Q: The target is the DUF4468 domain-containing protein from Roseivirga pacifica: MAQDFPQSQWYEGSVTLDDGKTKNGVIKYDLDANSIQIAINSKIETYHASQFYTFSIIMQEDKLKRDFYVLPFKNSAGYERPTIFELIAEGTKSLLAREYIATTTSSAGSYSGYSRYGYRYPYYNPSPMGNTTRRYLAFRLFLADDQGNVVALNSKKSDVIEELGNHQKELKRFVKHEKLKVDRVADMAKLVQYFNTLENL

The starting nanobody, numbered sequentially along its chain: QVQLQESGGGLVQAGGSLRLSCAASGSIFSIYDVGWYRQAPGKQRELVAVIDDVGAYYADSVKGRFTISRDNAKNTVYLQMDSLRPEDTAVYYCNAANPGHRGGEYWGQGTQVTVSS

Structure prediction before any mutation:
């Protein structure tokens, strides 16, 4: 049941604790709890984001390595605390993500979903009254600068481009030419990678 | 356009409980921090509680008595208020704010909570 979502499964991986020590084992991450569990020799240890710097996991199906980092982040009410982010694209500006399970309701027999990399399948729970409540993996996106400052991104193209800072004309042209959608992780990765290429020229 | 609608306010005796609800139109809770603020007559609006995708946070004056929670399926945030005091008397406002630069902010019209001694 819970095995259909990445956060409910265990993956081979490693964690680097705040004392610098690295532990290898099988990791289950929980972004809502801002924590991970690691199983080592049948013993389960739990670490909150305040207790480690980074962890990595290897996805079983495609052997994709996923890297997660803990960075300070301030919410809209001014509370700052260590927060787990997934690294999606690295450079002068880095694209970060936090996945969550989103829900929508549609007429019976209609299904849709979203994948972080375009290869994940949607999840769903049909309702008893014939309406379909769909659960699917979605992402909040963030940018980090080279100082570790993190800002959340919104769903407006002009605001995303402005947040990148430099190369405004080139970025606007690229988004238009490639027909990028800012609500798609793969497209945002292309945009941020393009920005980082421009920064190296 | 996003609209926030509060409900659940009313008159209650000291020591009692109320549960406030904030329902949103659209999928606002997928990218917004959602919070409760309150304003007593003659005072500035103050934060009561906020929930983001990492956790819940409370003003010191309500910690241990109030609980904020979220139901993303219903697009609704709740404020359970226990052990109410006359000092909790205020208009309570729901707020949804994007933590990002230029993300925007939405407010409900507010719901009155009155705690009699």
């Amino acid at each position: 049941m819970a095995q259909d979502f990445p956060q409910s499964q265990w993956y081979e991986g490693s964690v680097t604790l705040d004392d610098g020590k690295t532990k290898n084992g099988v990791i289950k991450y929980d972004l809502d709890a801002n924590s991970i569990q690691i199983a080592i020799n049948s013993k389960i240890e739990t670490y909150h984001a305040s207790q480690f710097y980074t962890f990595s996991i290897i996805m079983q199906e495609d052997k994709l390595k996923r890297d997660f980092y803990v960075l300070p982040f301030k919410n809209s009410a001014g509370y700052e605390r260590p927060t787990i982010f997934e690294l999606i694209a690295e450079g002068t500006k880095s694209l970060l993500a936090r996945e969550y399970i989103a829900t929508t309701t549609s007429s019976a027999g209609s299904y849709s979903g979203y994948s972080r990399y375009g290869y994940r399948y949607p999840y769903y729970n049909p309702s008893p009254m014939g309406n379909t409540t769909r659960r699917y993996l979605a992402f909040r996106l963030f940018l980090a600068d080279d100082q570790g400052n993190v800002v959340a991104l919104n769903s407006k193209k002009s605001d995303v481009i402005e947040e990148l800072g430099n190369h405004q004309k080139e970025l606007k042209r690229f988004v238009k030419h490639e027909k990028l959608k800012v609500d798609r992780v793969a497209d945002m990765a292309k945009l941020v990678q393009y920005f980082n290429t421009l920064e190296n020229l | 356009q996003v609209q926030l609608q509060e409900s659940g306010g009313g008159l209650v005796q000291a020591g009692g409980s109320l549960r406030l609800s904030c329902a949103a139109s659209g999928s606002i809770f997928s990218i917004y921090d959602v919070g409760w603020y309150r304003q007593a007559p003659g005072k500035q609006r103050e934060l009561v509680a906020v929930i983001d995708d990492v956790g819940a946070y409370y003003a010191d004056s309500v910690k241990g008595r109030f609980t904020i929670s979220r139901d993303n399926a219903k697009n609704t945030v709740y404020l359970q208020m226990d052990s109410l005091r006359p000092e909790d008397t205020a208009v309570y406002y729901c707020n949804a704010a994007n933590p990002g630069h230029r993300g925007g902010e939405y407010w409900g019209q507010g719901t009155q909570v009155t705690v009699s001694s």

A: All structures and outcomes here are computed, not measured, with each effect coming from a comparison of predicted interface scores.

Q: The first round puts threonine in place of the binder's Ser30 (CDR1), which lies against target Tyr100, and serine in place of Asp52 (CDR2), which hydrogen-bonds to target Asn75. What happens?

A: The pair is predicted to weaken binding greatly, and the starting design remains the reference. No reliable pose emerges, and the two effects cannot be separated.

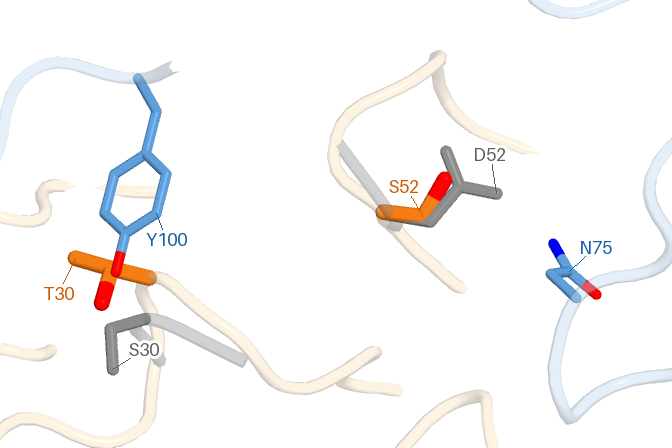
Threonine in place of Ser30 and serine in place of Asp52, overlaid near target Asn75 and Tyr100, with old side chains gray, new ones orange and target residues blue. Throughout, dashed lines are the polar contacts of just the one model drawn; a bond that most other predictions lack is treated as absent in the text.

Q: What about glycine in place of Asp52 alone, the partner of target Asn75?

A: It is far inferior by the score, with no dependable pose. Glycine has no side chain to reach Asn75 and loosens the backbone, either of which could explain this.

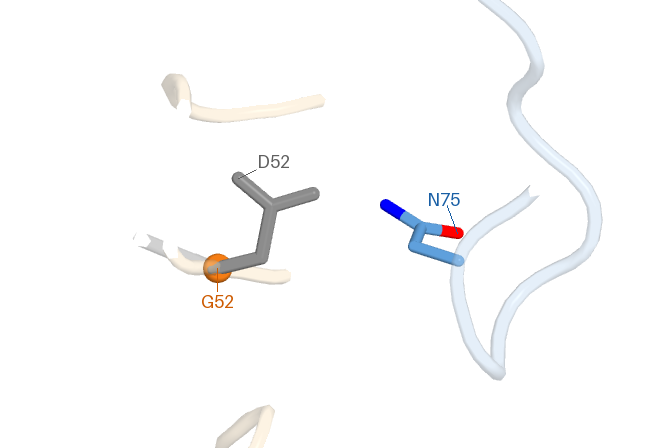
Glycine in place of Asp52, overlaid near target Asn75.

Q: Next come leucine in place of Ile31, which grazes target Arg140, and tyrosine in place of Arg102 (CDR3), which forms a salt bridge with target Glu162.

A: This design is predicted to bind more tightly and becomes the reference. Leu31 makes a backbone hydrogen bond to target Arg140, while Tyr102 makes one to target Asn154 and rests against Asp159 and Glu162. Binder Pro99 also reaches target Arg140, and His101 hydrogen-bonds to target Glu163. The broader contact may outweigh the lost salt bridge, though neither substitution can be credited alone.

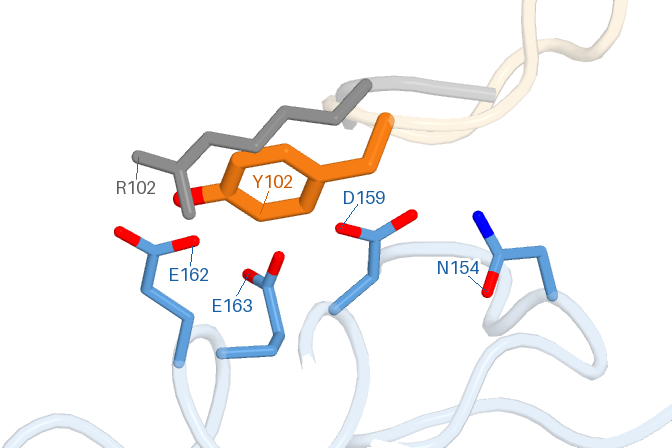
Tyrosine in place of Arg102, with target Asn154, Asp159, Glu162 and Glu163.

Q: Binder Gly103 only brushes target Asn154. How does arginine fare in its place?

A: The variant is predicted to bind far more weakly, and its placement is uncertain. The loop may need glycine's small size or flexibility.

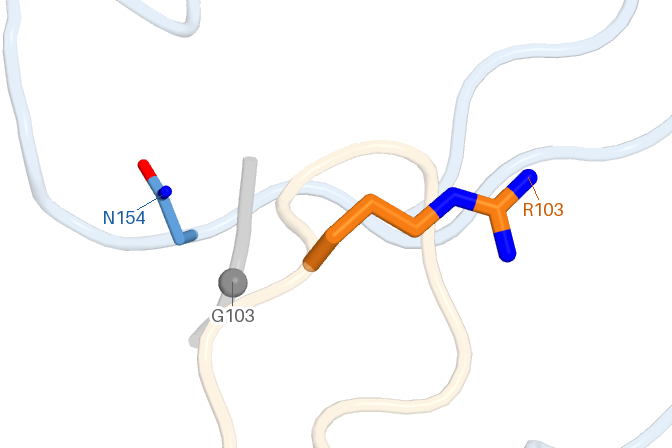
Arginine in place of Gly103, overlaid near target Asn154.

Q: Binder Asp33 hydrogen-bonds to target Ser76, including its backbone, and Tyr57 lies against target Tyr79 and Arg81, hydrogen-bonding to the latter. What of isoleucine in place of Asp33 with phenylalanine in place of Tyr57?

A: Together they are far inferior by the score and give no trustworthy pose. Both remove hydrogen-bonding groups, a plausible cause, but their shares are unknown.

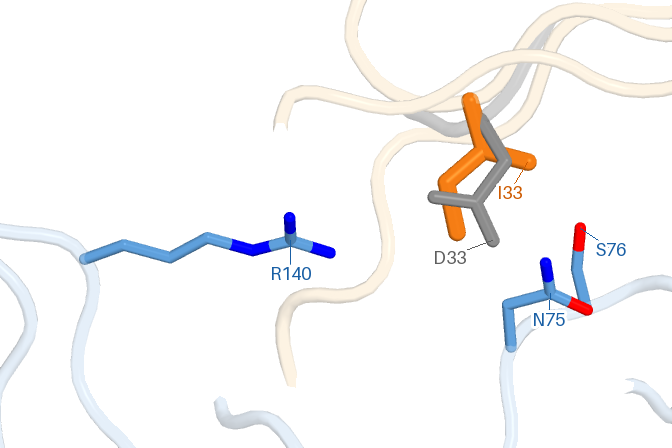
Isoleucine in place of Asp33, overlaid near target Asn75, Ser76 and Arg140.

Q: And glycine in place of Asp33 with asparagine in place of Asp52, which hold target Ser76 and Asn75 respectively?

A: Predicted binding weakens greatly, with no settled pose. Removing both carboxylates probably undermines the grip on these neighboring target residues.

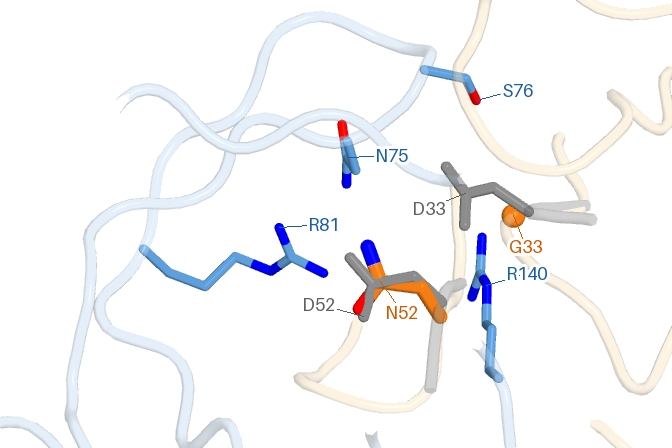
Glycine in place of Asp33 and asparagine in place of Asp52, overlaid near target Asn75, Ser76, Arg81 and Arg140.

Q: What does tyrosine do in place of binder Gly100, which scarcely meets target Ala152?

A: It is predicted to weaken binding. The new ring contacts target Phe73, Arg81, Thr83 and Arg98, hydrogen-bonding to Arg81 and Thr83, but the binder shifts. Despite some gains elsewhere, binder Ser30 leaves target Tyr100, Asp52 stops packing against target Asn75, and Asp53 loses its salt bridge to target Arg98. Accommodating the ring seems to cost more than it adds.

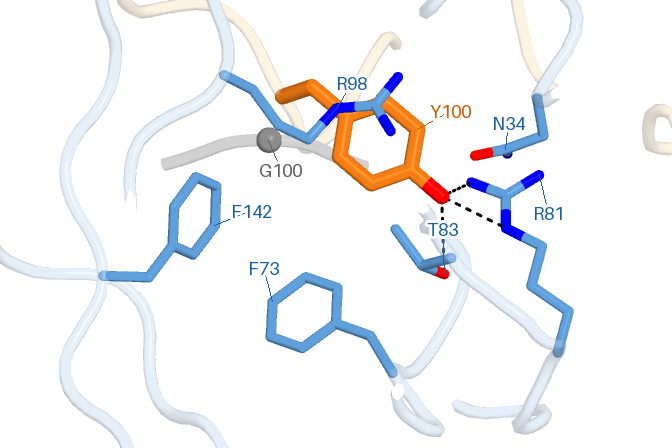
Tyrosine in place of Gly100 in the new pose, with the old binder overlaid and target Phe73, Arg81, Thr83 and Arg98.

Q: Binder Pro99 sits against target Phe73, Asn75, Ser76 and Arg140. What about valine in its place?

A: By the score it is far inferior, and no convincing pose results. Valine is similar in size, so proline's ring and backbone restraint probably matter.

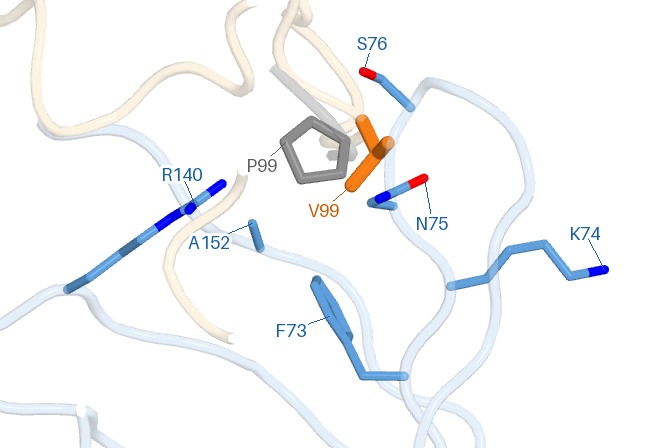
Valine in place of Pro99, with target Phe73, Asn75, Ser76 and Arg140.

Q: And proline in place of binder Ala97, which lightly touches target Ser76?

A: This is predicted to bind much more weakly, without a reliable pose. So faint a contact explains little, but proline may distort the base of CDR3.

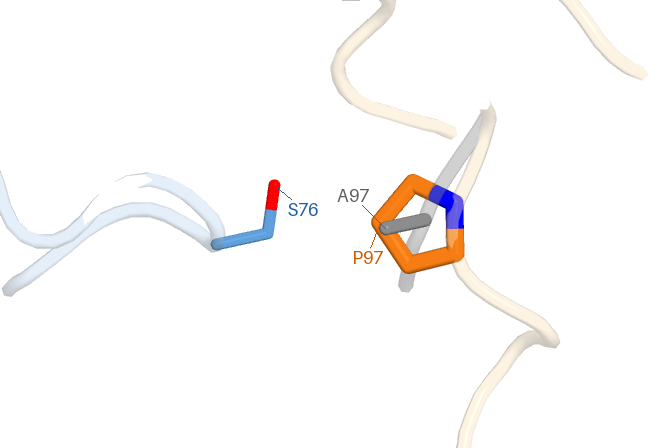
Proline in place of Ala97, overlaid near target Ser76.

Q: Binder Val54, in CDR2, nestles against target Asn34 and Arg81. How does isoleucine do in its place?

A: It is predicted to strengthen binding and joins the reference. Ile54 keeps the same partners, while binder Ser30 gains a backbone hydrogen bond to target Arg140 and Pro99 loses contact with that arginine. The extra carbon may fill the space more snugly.

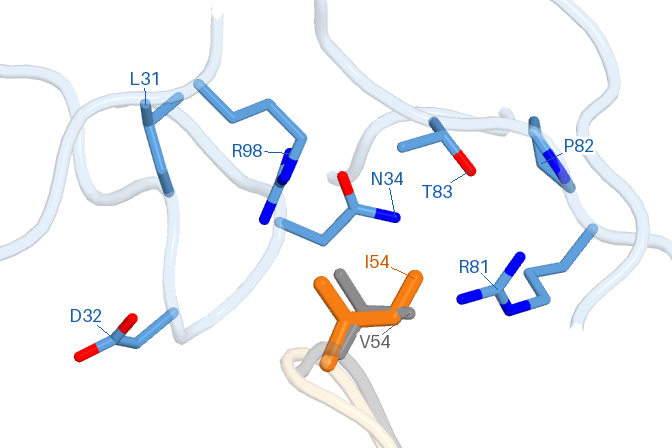
Isoleucine in place of Val54, with target Asn34, Arg81 and their neighbors.

Q: What about serine in place of binder Asn98, which skims target Ser76, Ala152, Leu153 and Asn154?

A: The score is about level, so the reference keeps Asn98. Serine grazes only Ser76. Binder Leu31 replaces Ser30 against target Tyr100, while Leu47 loses target Ala77 and Tyr58 loses its backbone hydrogen bond to target Tyr79. Asparagine's light contacts apparently contribute little.

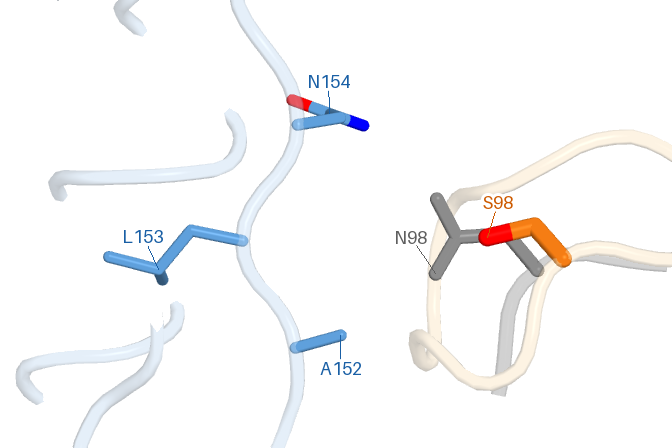
Serine in place of Asn98, with target Ala152, Leu153 and Asn154.

Q: This round puts histidine in place of Tyr57, which contacts target Tyr79 and Arg81, and arginine in place of Ala59, which just reaches target Tyr79.

A: The combination is predicted to weaken binding sharply and leaves the pose unresolved. Added positive charge near target Arg81 may be unfavorable, but neither substitution is isolated.

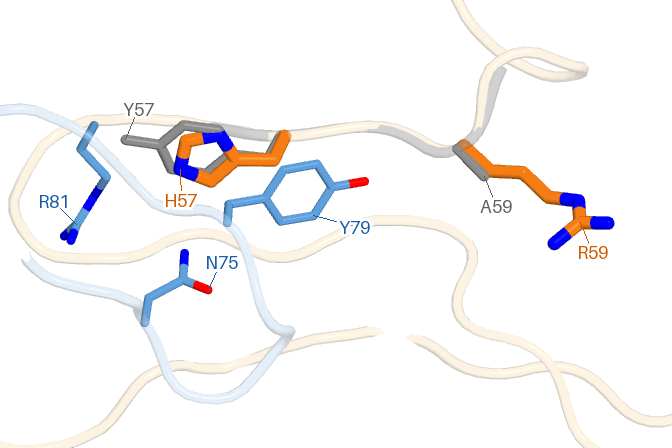
Histidine in place of Tyr57 and arginine in place of Ala59, overlaid near target Tyr79 and Arg81.

Q: Binder Asp52 now pairs with target Arg81 as well as Asn75, and Asp53 forms salt bridges with target Arg81, Arg98 and Arg140. What of asparagine in place of Asp52 with serine in place of Asp53?

A: They are far inferior by the score, with no credible pose. This arginine cluster probably needs negative charge opposite it, which neither replacement supplies.

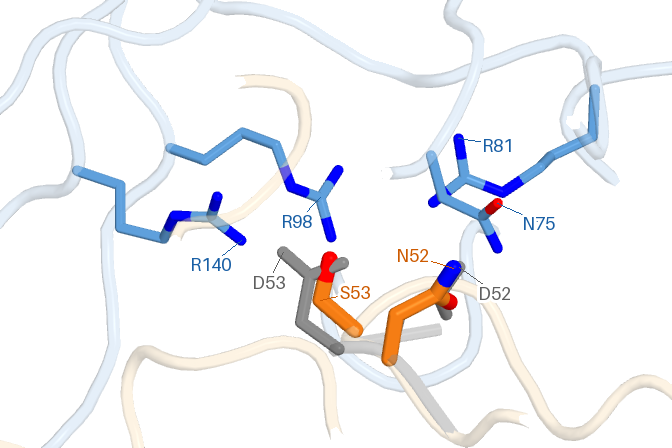
Asparagine in place of Asp52 and serine in place of Asp53, overlaid near target Asn75, Arg81, Arg98 and Arg140.

Q: And glutamate in place of Tyr57, which lies along target Tyr79 and hydrogen-bonds to Arg81?

A: It is superior by the score and enters the reference. Glu57 contacts both residues and forms a salt bridge with Arg81, although binder Asp53 gives up its own bridge to Arg81 and Asp52 no longer packs against target Asn75. A charged partner seems to suit this arginine better than a hydroxyl does.

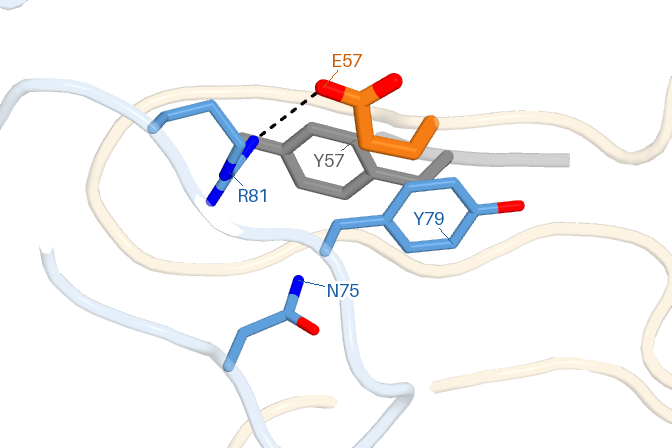
Glutamate in place of Tyr57, with target Asn75, Tyr79 and Arg81.

Q: Binder His101 touches target Val151 and hydrogen-bonds to Glu163. What about asparagine in its place?

A: Predicted binding is essentially unchanged, and His101 stays. Asparagine loses Val151 but keeps the hydrogen bond to Glu163, which may be the more important contact.

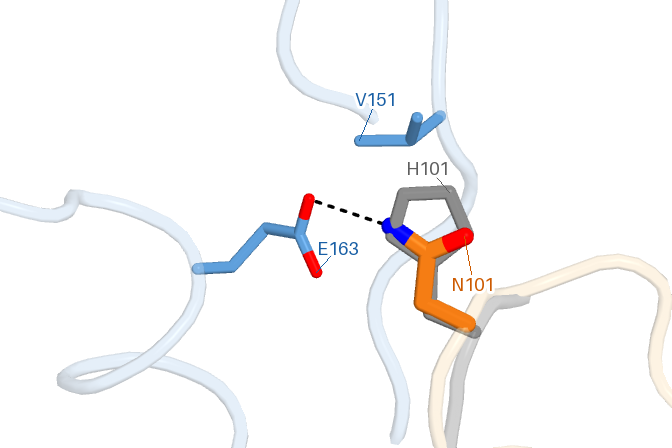
Asparagine in place of His101, with target Val151 and Glu163.

Q: What does glutamate do in place of Gly103, at the edge of target Asn154?

A: The variant is predicted to bind more weakly and is not kept. Glutamate finds no steady partner on the target. Since both charges fare worse here, size or backbone freedom is the likelier explanation.

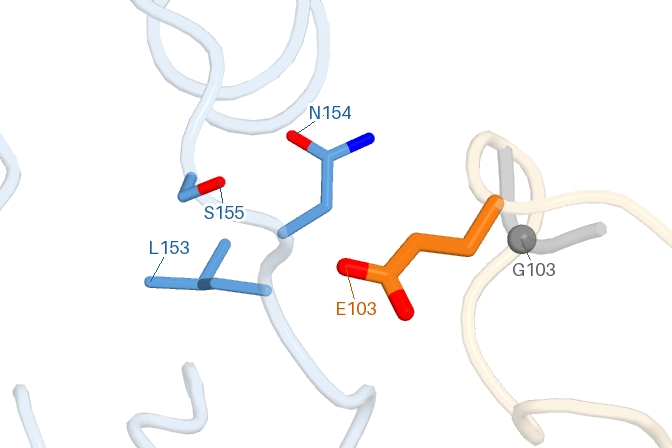
Glutamate in place of Gly103, with target Leu153, Asn154 and Ser155.

Q: Which design is best overall?

A: The one carrying Leu31, Ile54, Glu57 and Tyr102, which has a confidently modelled interface and is predicted to bind far more tightly than the start: QVQLQESGGGLVQAGGSLRLSCAASGSIFSLYDVGWYRQAPGKQRELVAVIDDIGAEYADSVKGRFTISRDNAKNTVYLQMDSLRPEDTAVYYCNAANPGHYGGEYWGQGTQVTVSS

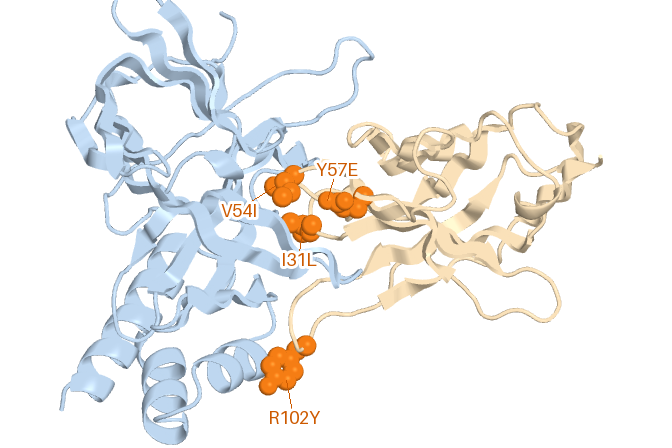
The whole final complex, with the target pale blue, the binder pale orange and side chains that differ from the start as orange spheres.

Q: What does this target want from a binder?

A: The predictions favor an acidic CDR2 facing the target's arginines, with Asp52 and Glu57 at Arg81 and Asp53 at Arg98 and Arg140. The target's stretch from Asn75 to Tyr79 takes hydrogen bonds from binder Asp33, Asp52 and the Tyr58 backbone, and nonpolar contact from Leu47, Val50 and Pro99. Isoleucine suits binder position 54, and a hydrogen-bonding side chain suits 101. Leu31 and Tyr102 are favored as a pair.

The predictions argue against removing the binder's aspartates, with Asp52 the only one changed alone. They also disfavor replacing Pro99, introducing proline at 97, and putting large side chains in place of Gly100 or Gly103.